Side-chain swaps in a nanobody against a YqcC-like domain

A surface that mixes oily and charged groups asks a binder to cover the former without stranding the latter away from water. The target here, a YqcC-like domain-containing protein from Gammaproteobacteria, poses this problem with aromatic rings and a methionine set among acidic side chains. All structures and binding outcomes below come from computation, not measurement.

Target sequence: MTLHDSVRDRLRAIEALLRETEHWQETAPDSSAFASDKPFCLDTLEPLEWLQWVLIPRMHQLLESGQPLPQNFAVAPYYEMALDQAHPVRESMLAELLLLDALFAGEQA

Starting nanobody: QLQLVESGGGLVQAGGSMRLSCAASRNIDSYIVGWHRQAPGKQRELVAKIRAGSTRYADSVKGRFTISRDNTKNTVYLQMNSLKVEDTAVYYCAASGLFESRKYWGQGTQVTVSS

Numbering is sequential along each chain and follows no antibody scheme. Every swap is in the binder, and each candidate is built from, and compared with, the best design so far.

The first candidate is S54R, at a CDR2 serine with no lasting target contact. The variant is predicted to bind about as well. R54 forms a salt bridge with target E46, which may only repay the cost of taking both charges out of water.

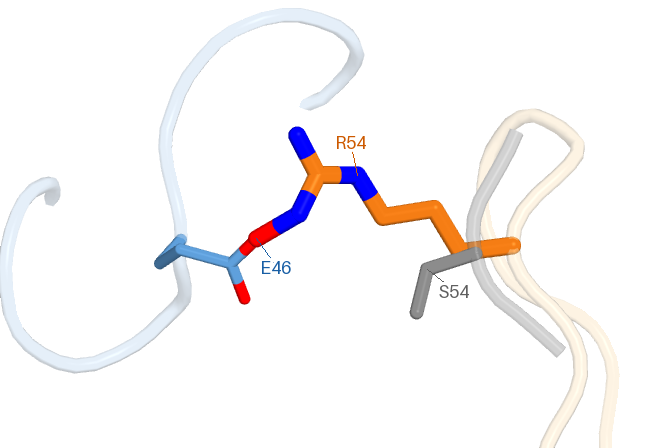
S54R beside target E46, with the old side chain gray, the new one orange and target residues blue. The close-ups each come from a single predicted structure, whose polar contacts are dashed; the description keeps to bonds found in a majority of the models.

I32A shortens a CDR1 residue that rests against target Y78, M81 and A82. Once it is introduced, the nanobody becomes a weaker binder in the model. A32 holds no steady contact and the pose changes, suggesting that isoleucine helps seat the binder on this helix.

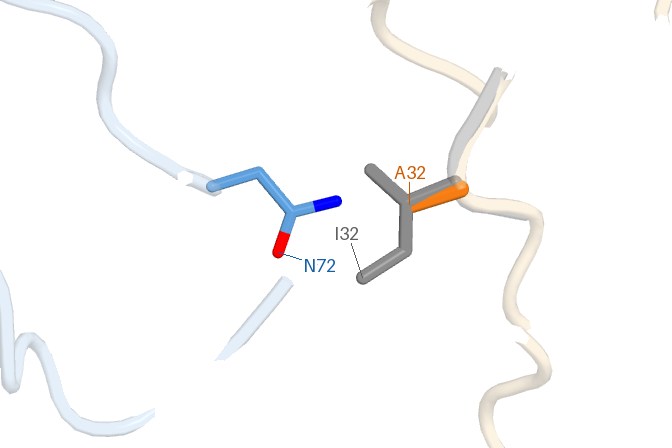
I32A with target N72, the old binder laid onto the new pose.

L98F/E100V alters CDR3, where L98 lies among target L42, W50, V75 and Y78, and E100 grazes target A74 and P77. The predicted effect is strongly unfavorable. F98 adds target Y79 and V100 stays peripheral, but binder R51 and S96 lose their hydrogen bonds to target Y78. Either swap could be responsible.

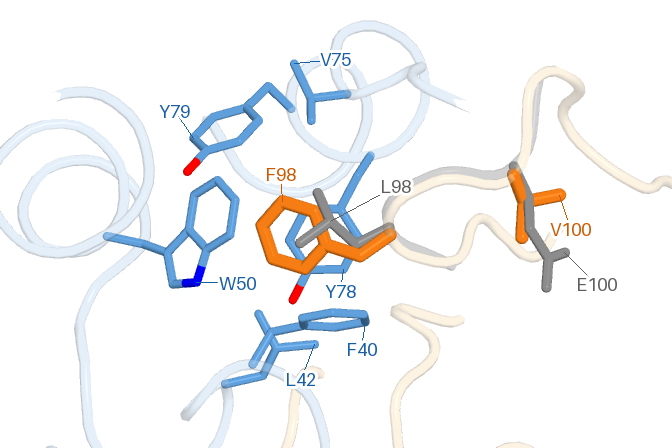
L98F/E100V with target F40, L42, W50, V75, Y78 and Y79.

E100R reverses the charge at that same light contact with target A74 and P77. By prediction, it leaves the nanobody binding far less tightly. No reliable pose emerges, and the glutamate's sparse contacts do not explain so large a loss.

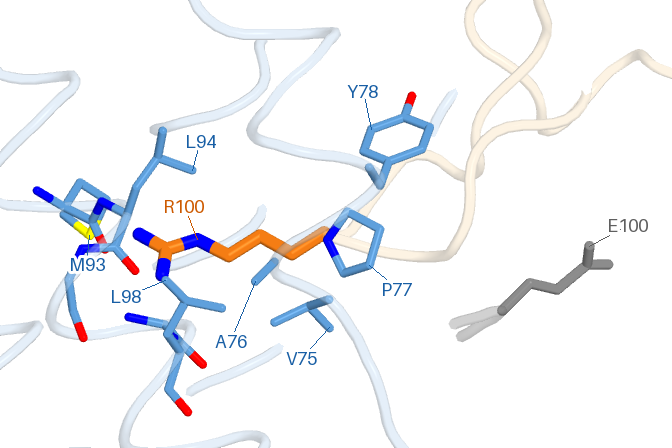
E100R laid onto the earlier design's pose, with target residues including V75, A76, P77 and Y78.

I32L/R51L changes both the isoleucine against target Y78, M81 and A82 and a CDR2 arginine. That arginine hydrogen-bonds to target Y78 and the backbone of L42 and L45, and lies against E46 and P47. The variant is predicted to bind worse. In a different pose, L32 meets target N72 and L51 meets target F40. Altered shape, lost hydrogen bonds or both may unseat the binder.

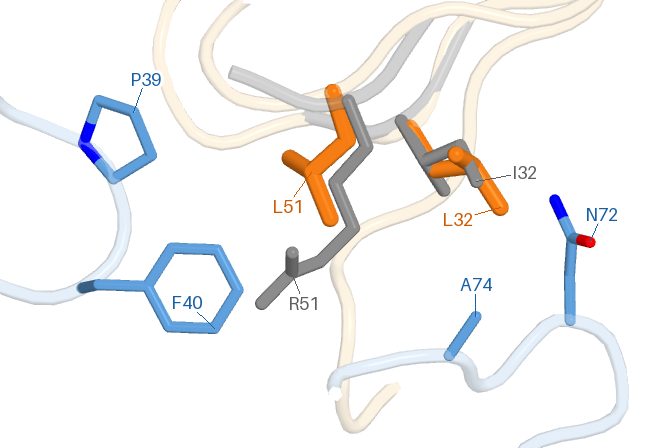
I32L/R51L with target P39, F40, N72 and A74, the old binder laid onto the new pose.

I32Y puts an aromatic ring where isoleucine meets target Y78, M81 and A82. With this swap, the nanobody is expected to become a much weaker binder. It cannot be placed with confidence. Since alanine also fares poorly, the position seems to need a side chain of particular size and shape.

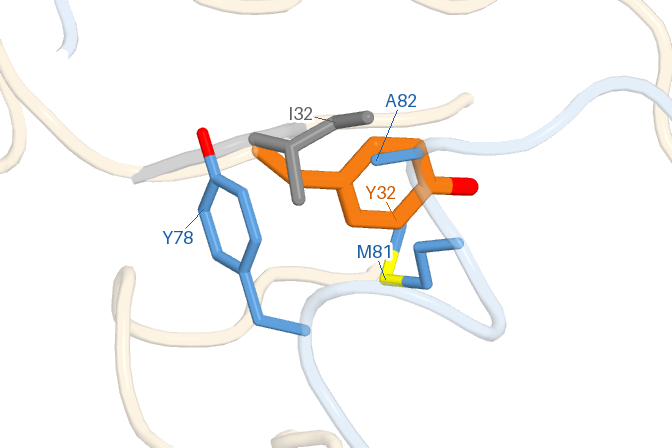
I32Y laid onto the earlier design's pose, with target Y78, M81 and A82.

S96A removes the hydroxyl from a CDR3 serine that hydrogen-bonds to the backbone of target P77 and Y78 and touches M81. The computed effect is favorable, and S96A is carried forward. A96 keeps only the contact with target M81. A methyl group plausibly suits the methionine, while the hydroxyl's bonds may not have repaid its burial.

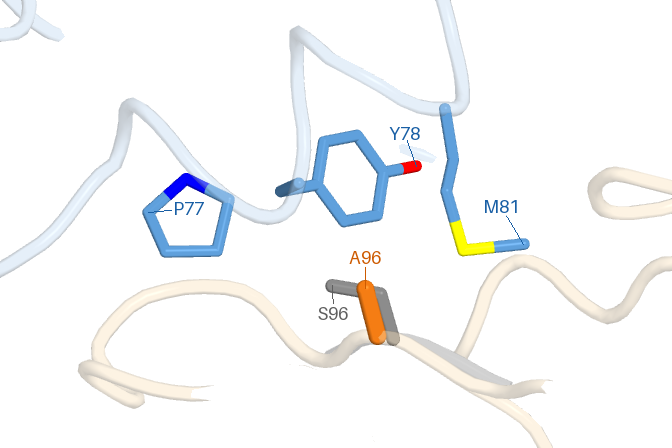
S96A with target P77, Y78 and M81.

G34E/G97S adds side chains to glycines in CDR1 and CDR3 that skim target M81 and Y78, respectively. The pair is predicted to loosen binding. E34 presses against target M81, S97 still skims target Y78, and binder L98 gains target Y79, but binder K49 loses its hydrogen bond to the backbone of target A82. A carboxylate beside methionine may be costly, though neither swap is isolated.

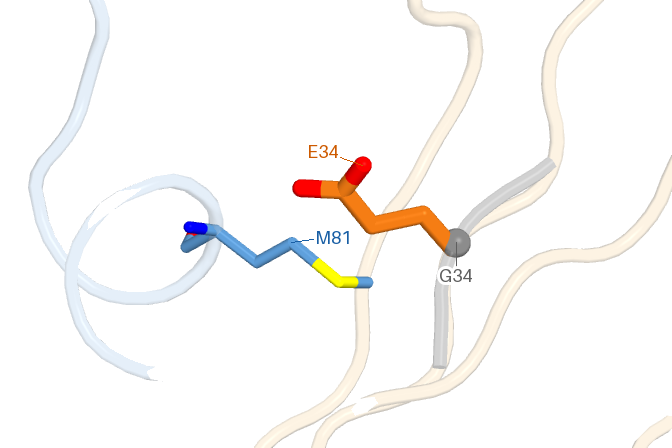
G34E with target M81.

I32T/A96G makes the residue against target Y78, M81 and A82 more polar and removes the alanine methyl beside target M81. This variant binds far worse in the model. Its pose is uncertain, but both swaps take away nonpolar surface, which may leave the methionine poorly covered.

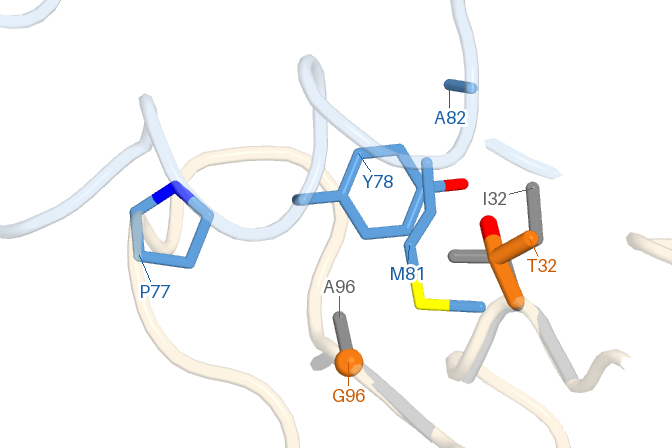
I32T/A96G laid onto the earlier design's pose, with target P77, Y78, M81 and A82.

K103I replaces a CDR3 lysine that forms a salt bridge with target E80 and leans on M81. Once it is introduced, the nanobody becomes a tighter predicted binder, and K103I joins S96A. I103 lies against target P77, E80 and M81. Nonpolar coverage of this helix appears to be worth more than the charge pair.

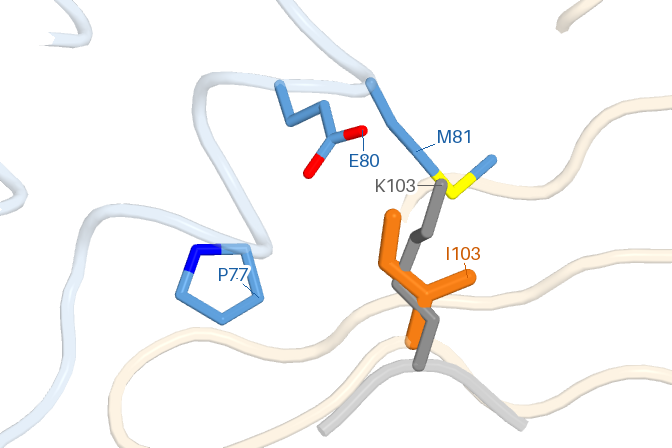
K103I with target P77, E80 and M81.

F99N removes a CDR3 ring nestled among target F40, W50, F73 and V75, at a residue whose backbone pairs with that of target A74. No clear effect on binding is predicted, and F99 stays. N99 keeps the backbone pairing and adds hydrogen bonds with target N72 and A74, which may offset the lost aromatic packing.

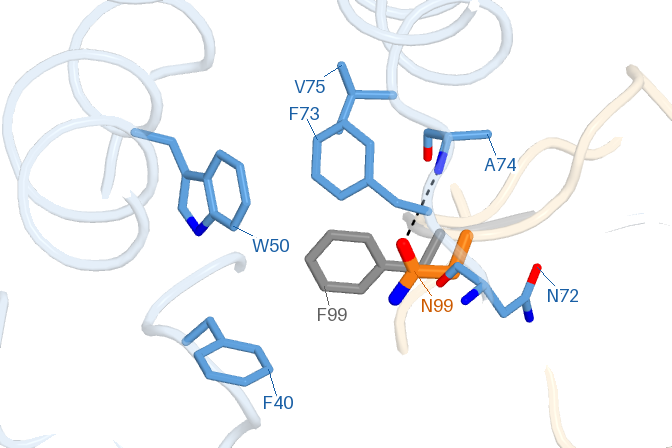
F99N with target F40, W50, N72, F73, A74 and V75.

L98F now comes alone, at a leucine touching target F40, L42, W50, V75 and Y78. It is expected to leave binding about as tight, so L98 stays. The ring trades target L42 for Y79, while binder F99 loses target W50, apparently an even exchange. This points to E100V in the earlier L98F/E100V loss, although the background has since changed.

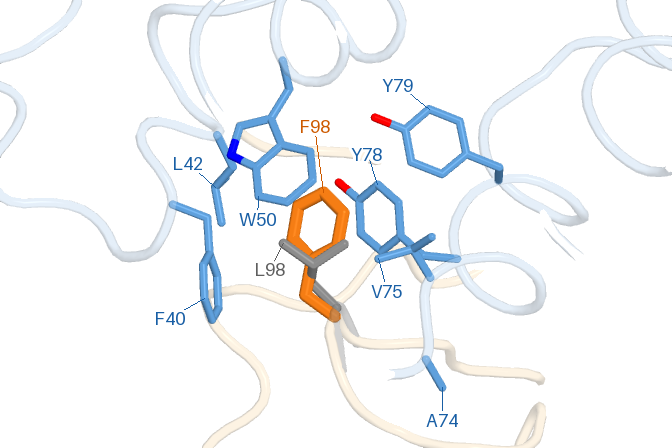
L98F with target F40, L42, W50, A74, V75, Y78 and Y79.

K49Y/A94M changes a CDR2 lysine, which bonds to the backbone of target M81 and A82 and pairs with D84, and a CDR3 alanine touching target M81. The variant is predicted to bind far worse. No dependable pose is found, so lost polar bonds and crowding near the methionine both remain possible causes.

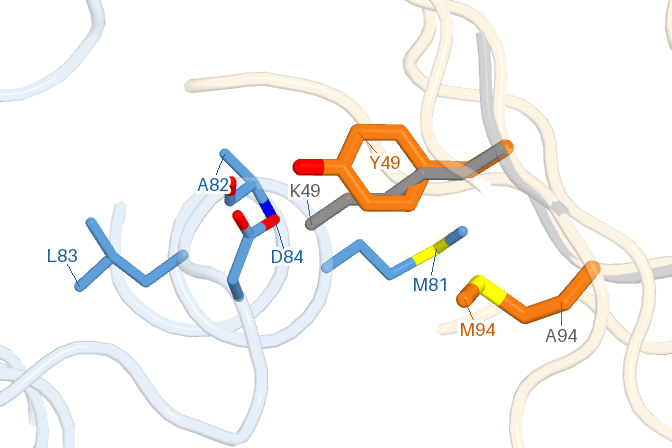
K49Y/A94M laid onto the earlier design's pose, with target M81, A82, L83 and D84.

A96N puts an amide where alanine touches target M81. With it, the modelled nanobody becomes a weaker binder. N96 meets target P77 and Y78 and bonds to the latter's backbone, but it and binder A94 lose target M81, and binder I103 loses target E80. As with serine, hydrogen bonding here seems less useful than a small nonpolar fit.

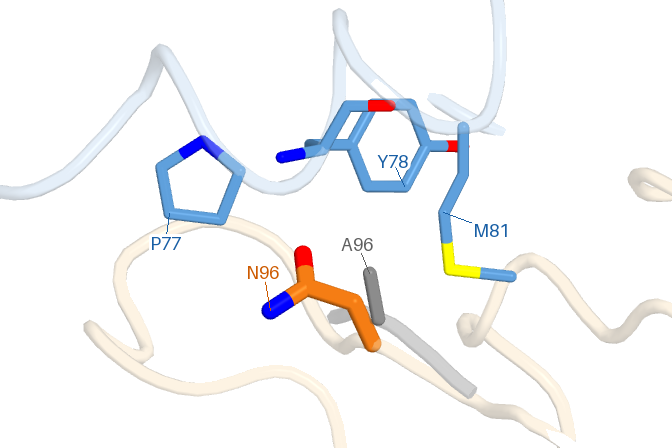
A96N with target P77, Y78 and M81.

S54R/G97A changes the serine that lacks a steady partner and the glycine that brushes target Y78. The predicted effect is favorable, and both swaps are carried forward. R54 pairs with target E46 and bonds to the backbone of D43, while A97 still only brushes target Y78. Contact with target L42 shifts from binder L98 to A52. Because S54R alone was neutral earlier, alanine may help by stiffening CDR3, but no candidate isolates it.

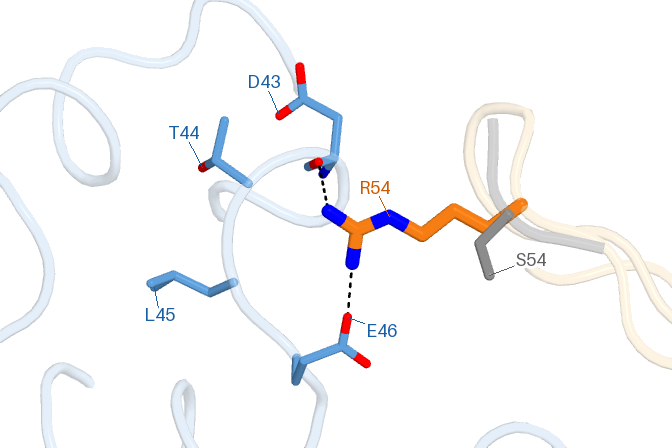
S54R with target D43, T44, L45 and E46.

R102K keeps the positive charge on a CDR3 residue in glancing contact with target P77. In the model it leaves binding about as tight, and it is not kept. K102 is equally peripheral, which probably explains the indifference.

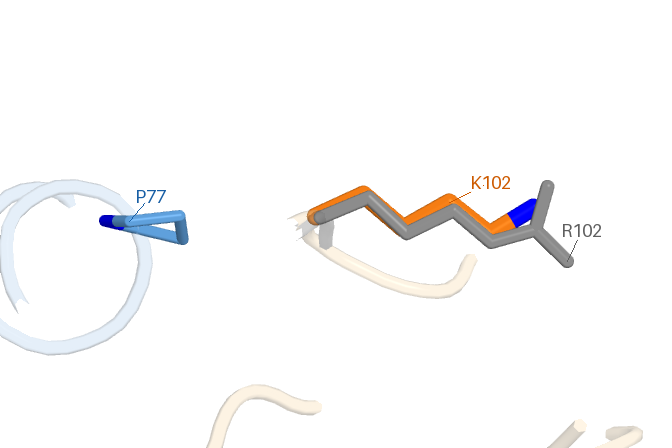
R102K with target P77.

R54L removes the arginine that engages target E46 and the D43 backbone. The variant is predicted to bind about as well, and R54 stays. L54 only grazes target L42 and D43, while binder R51 gains packing against target L42. The salt bridge again appears to contribute little.

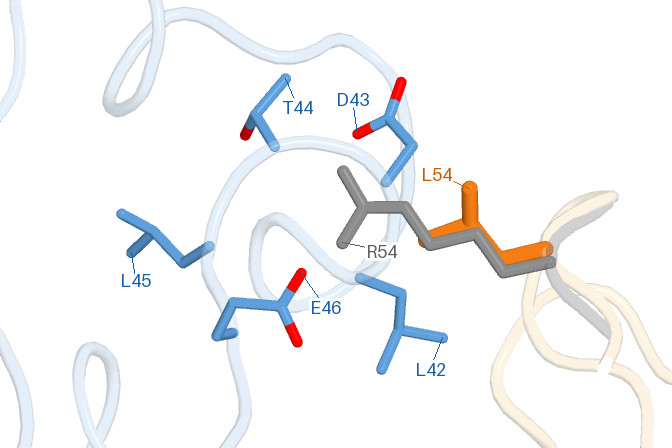
R54L with target L42, D43, T44, L45 and E46.

R56H replaces a CDR2 arginine paired with target D84. Once it is introduced, predicted binding is neither tighter nor weaker, so R56 stays. H56 rests against target D84 without a salt bridge, perhaps tolerated because binder K49 also pairs with that aspartate.

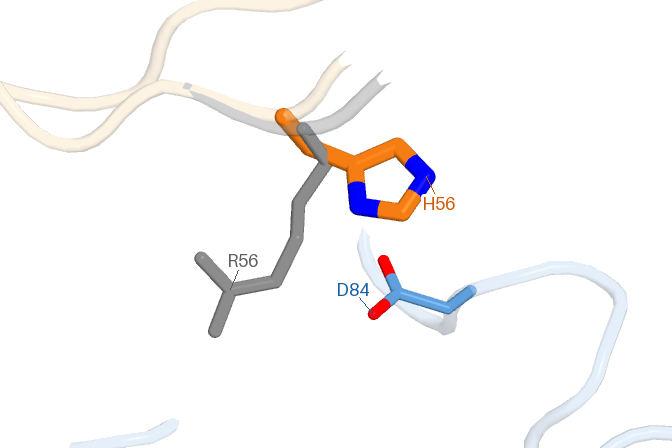
R56H with target D84.

The best design overall is S54R/S96A/G97A/K103I. It is predicted to bind far better than the starting nanobody, with a confidently modelled interface.

Final sequence: QLQLVESGGGLVQAGGSMRLSCAASRNIDSYIVGWHRQAPGKQRELVAKIRAGRTRYADSVKGRFTISRDNTKNTVYLQMNSLKVEDTAVYYCAAAALFESRIYWGQGTQVTVSS

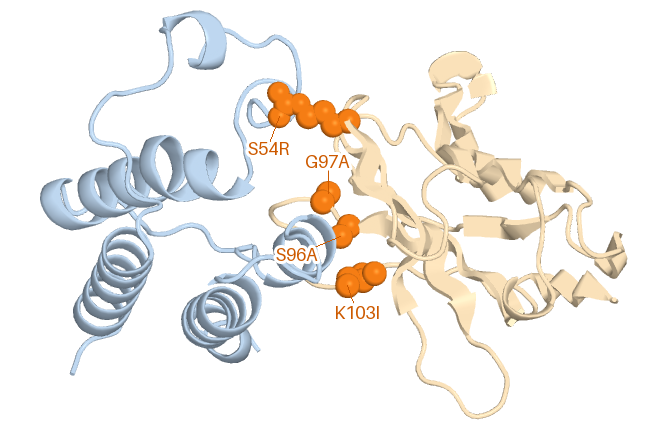
The final complex, with the target pale blue, the binder pale orange and side chains that differ from the start as orange spheres.

The predictions favor close nonpolar coverage of the target helix from P77 to A82, especially M81. In the binder, this means isoleucine at 32 and 103 and alanine at 96, alongside A94 and A97. Binder L98 and F99 cover the aromatic patch around target F40 and W50, although phenylalanine at 98 or asparagine at 99 serves about as well. Binder K49 and R51 supply positive charge and hydrogen bonds to the target backbone. Both seem worth keeping, though each is changed only together with another residue. The salt bridges from binder positions 54 and 56 appear individually dispensable.

The predictions disfavor a much smaller or larger residue at binder position 32, polar side chains at 96, and arginine or possibly valine in place of E100. They also disfavor the paired swaps that bring charge or bulk to positions 34 and 94. Around this helix, they reward a snug nonpolar fit over an additional hydrogen bond or salt bridge.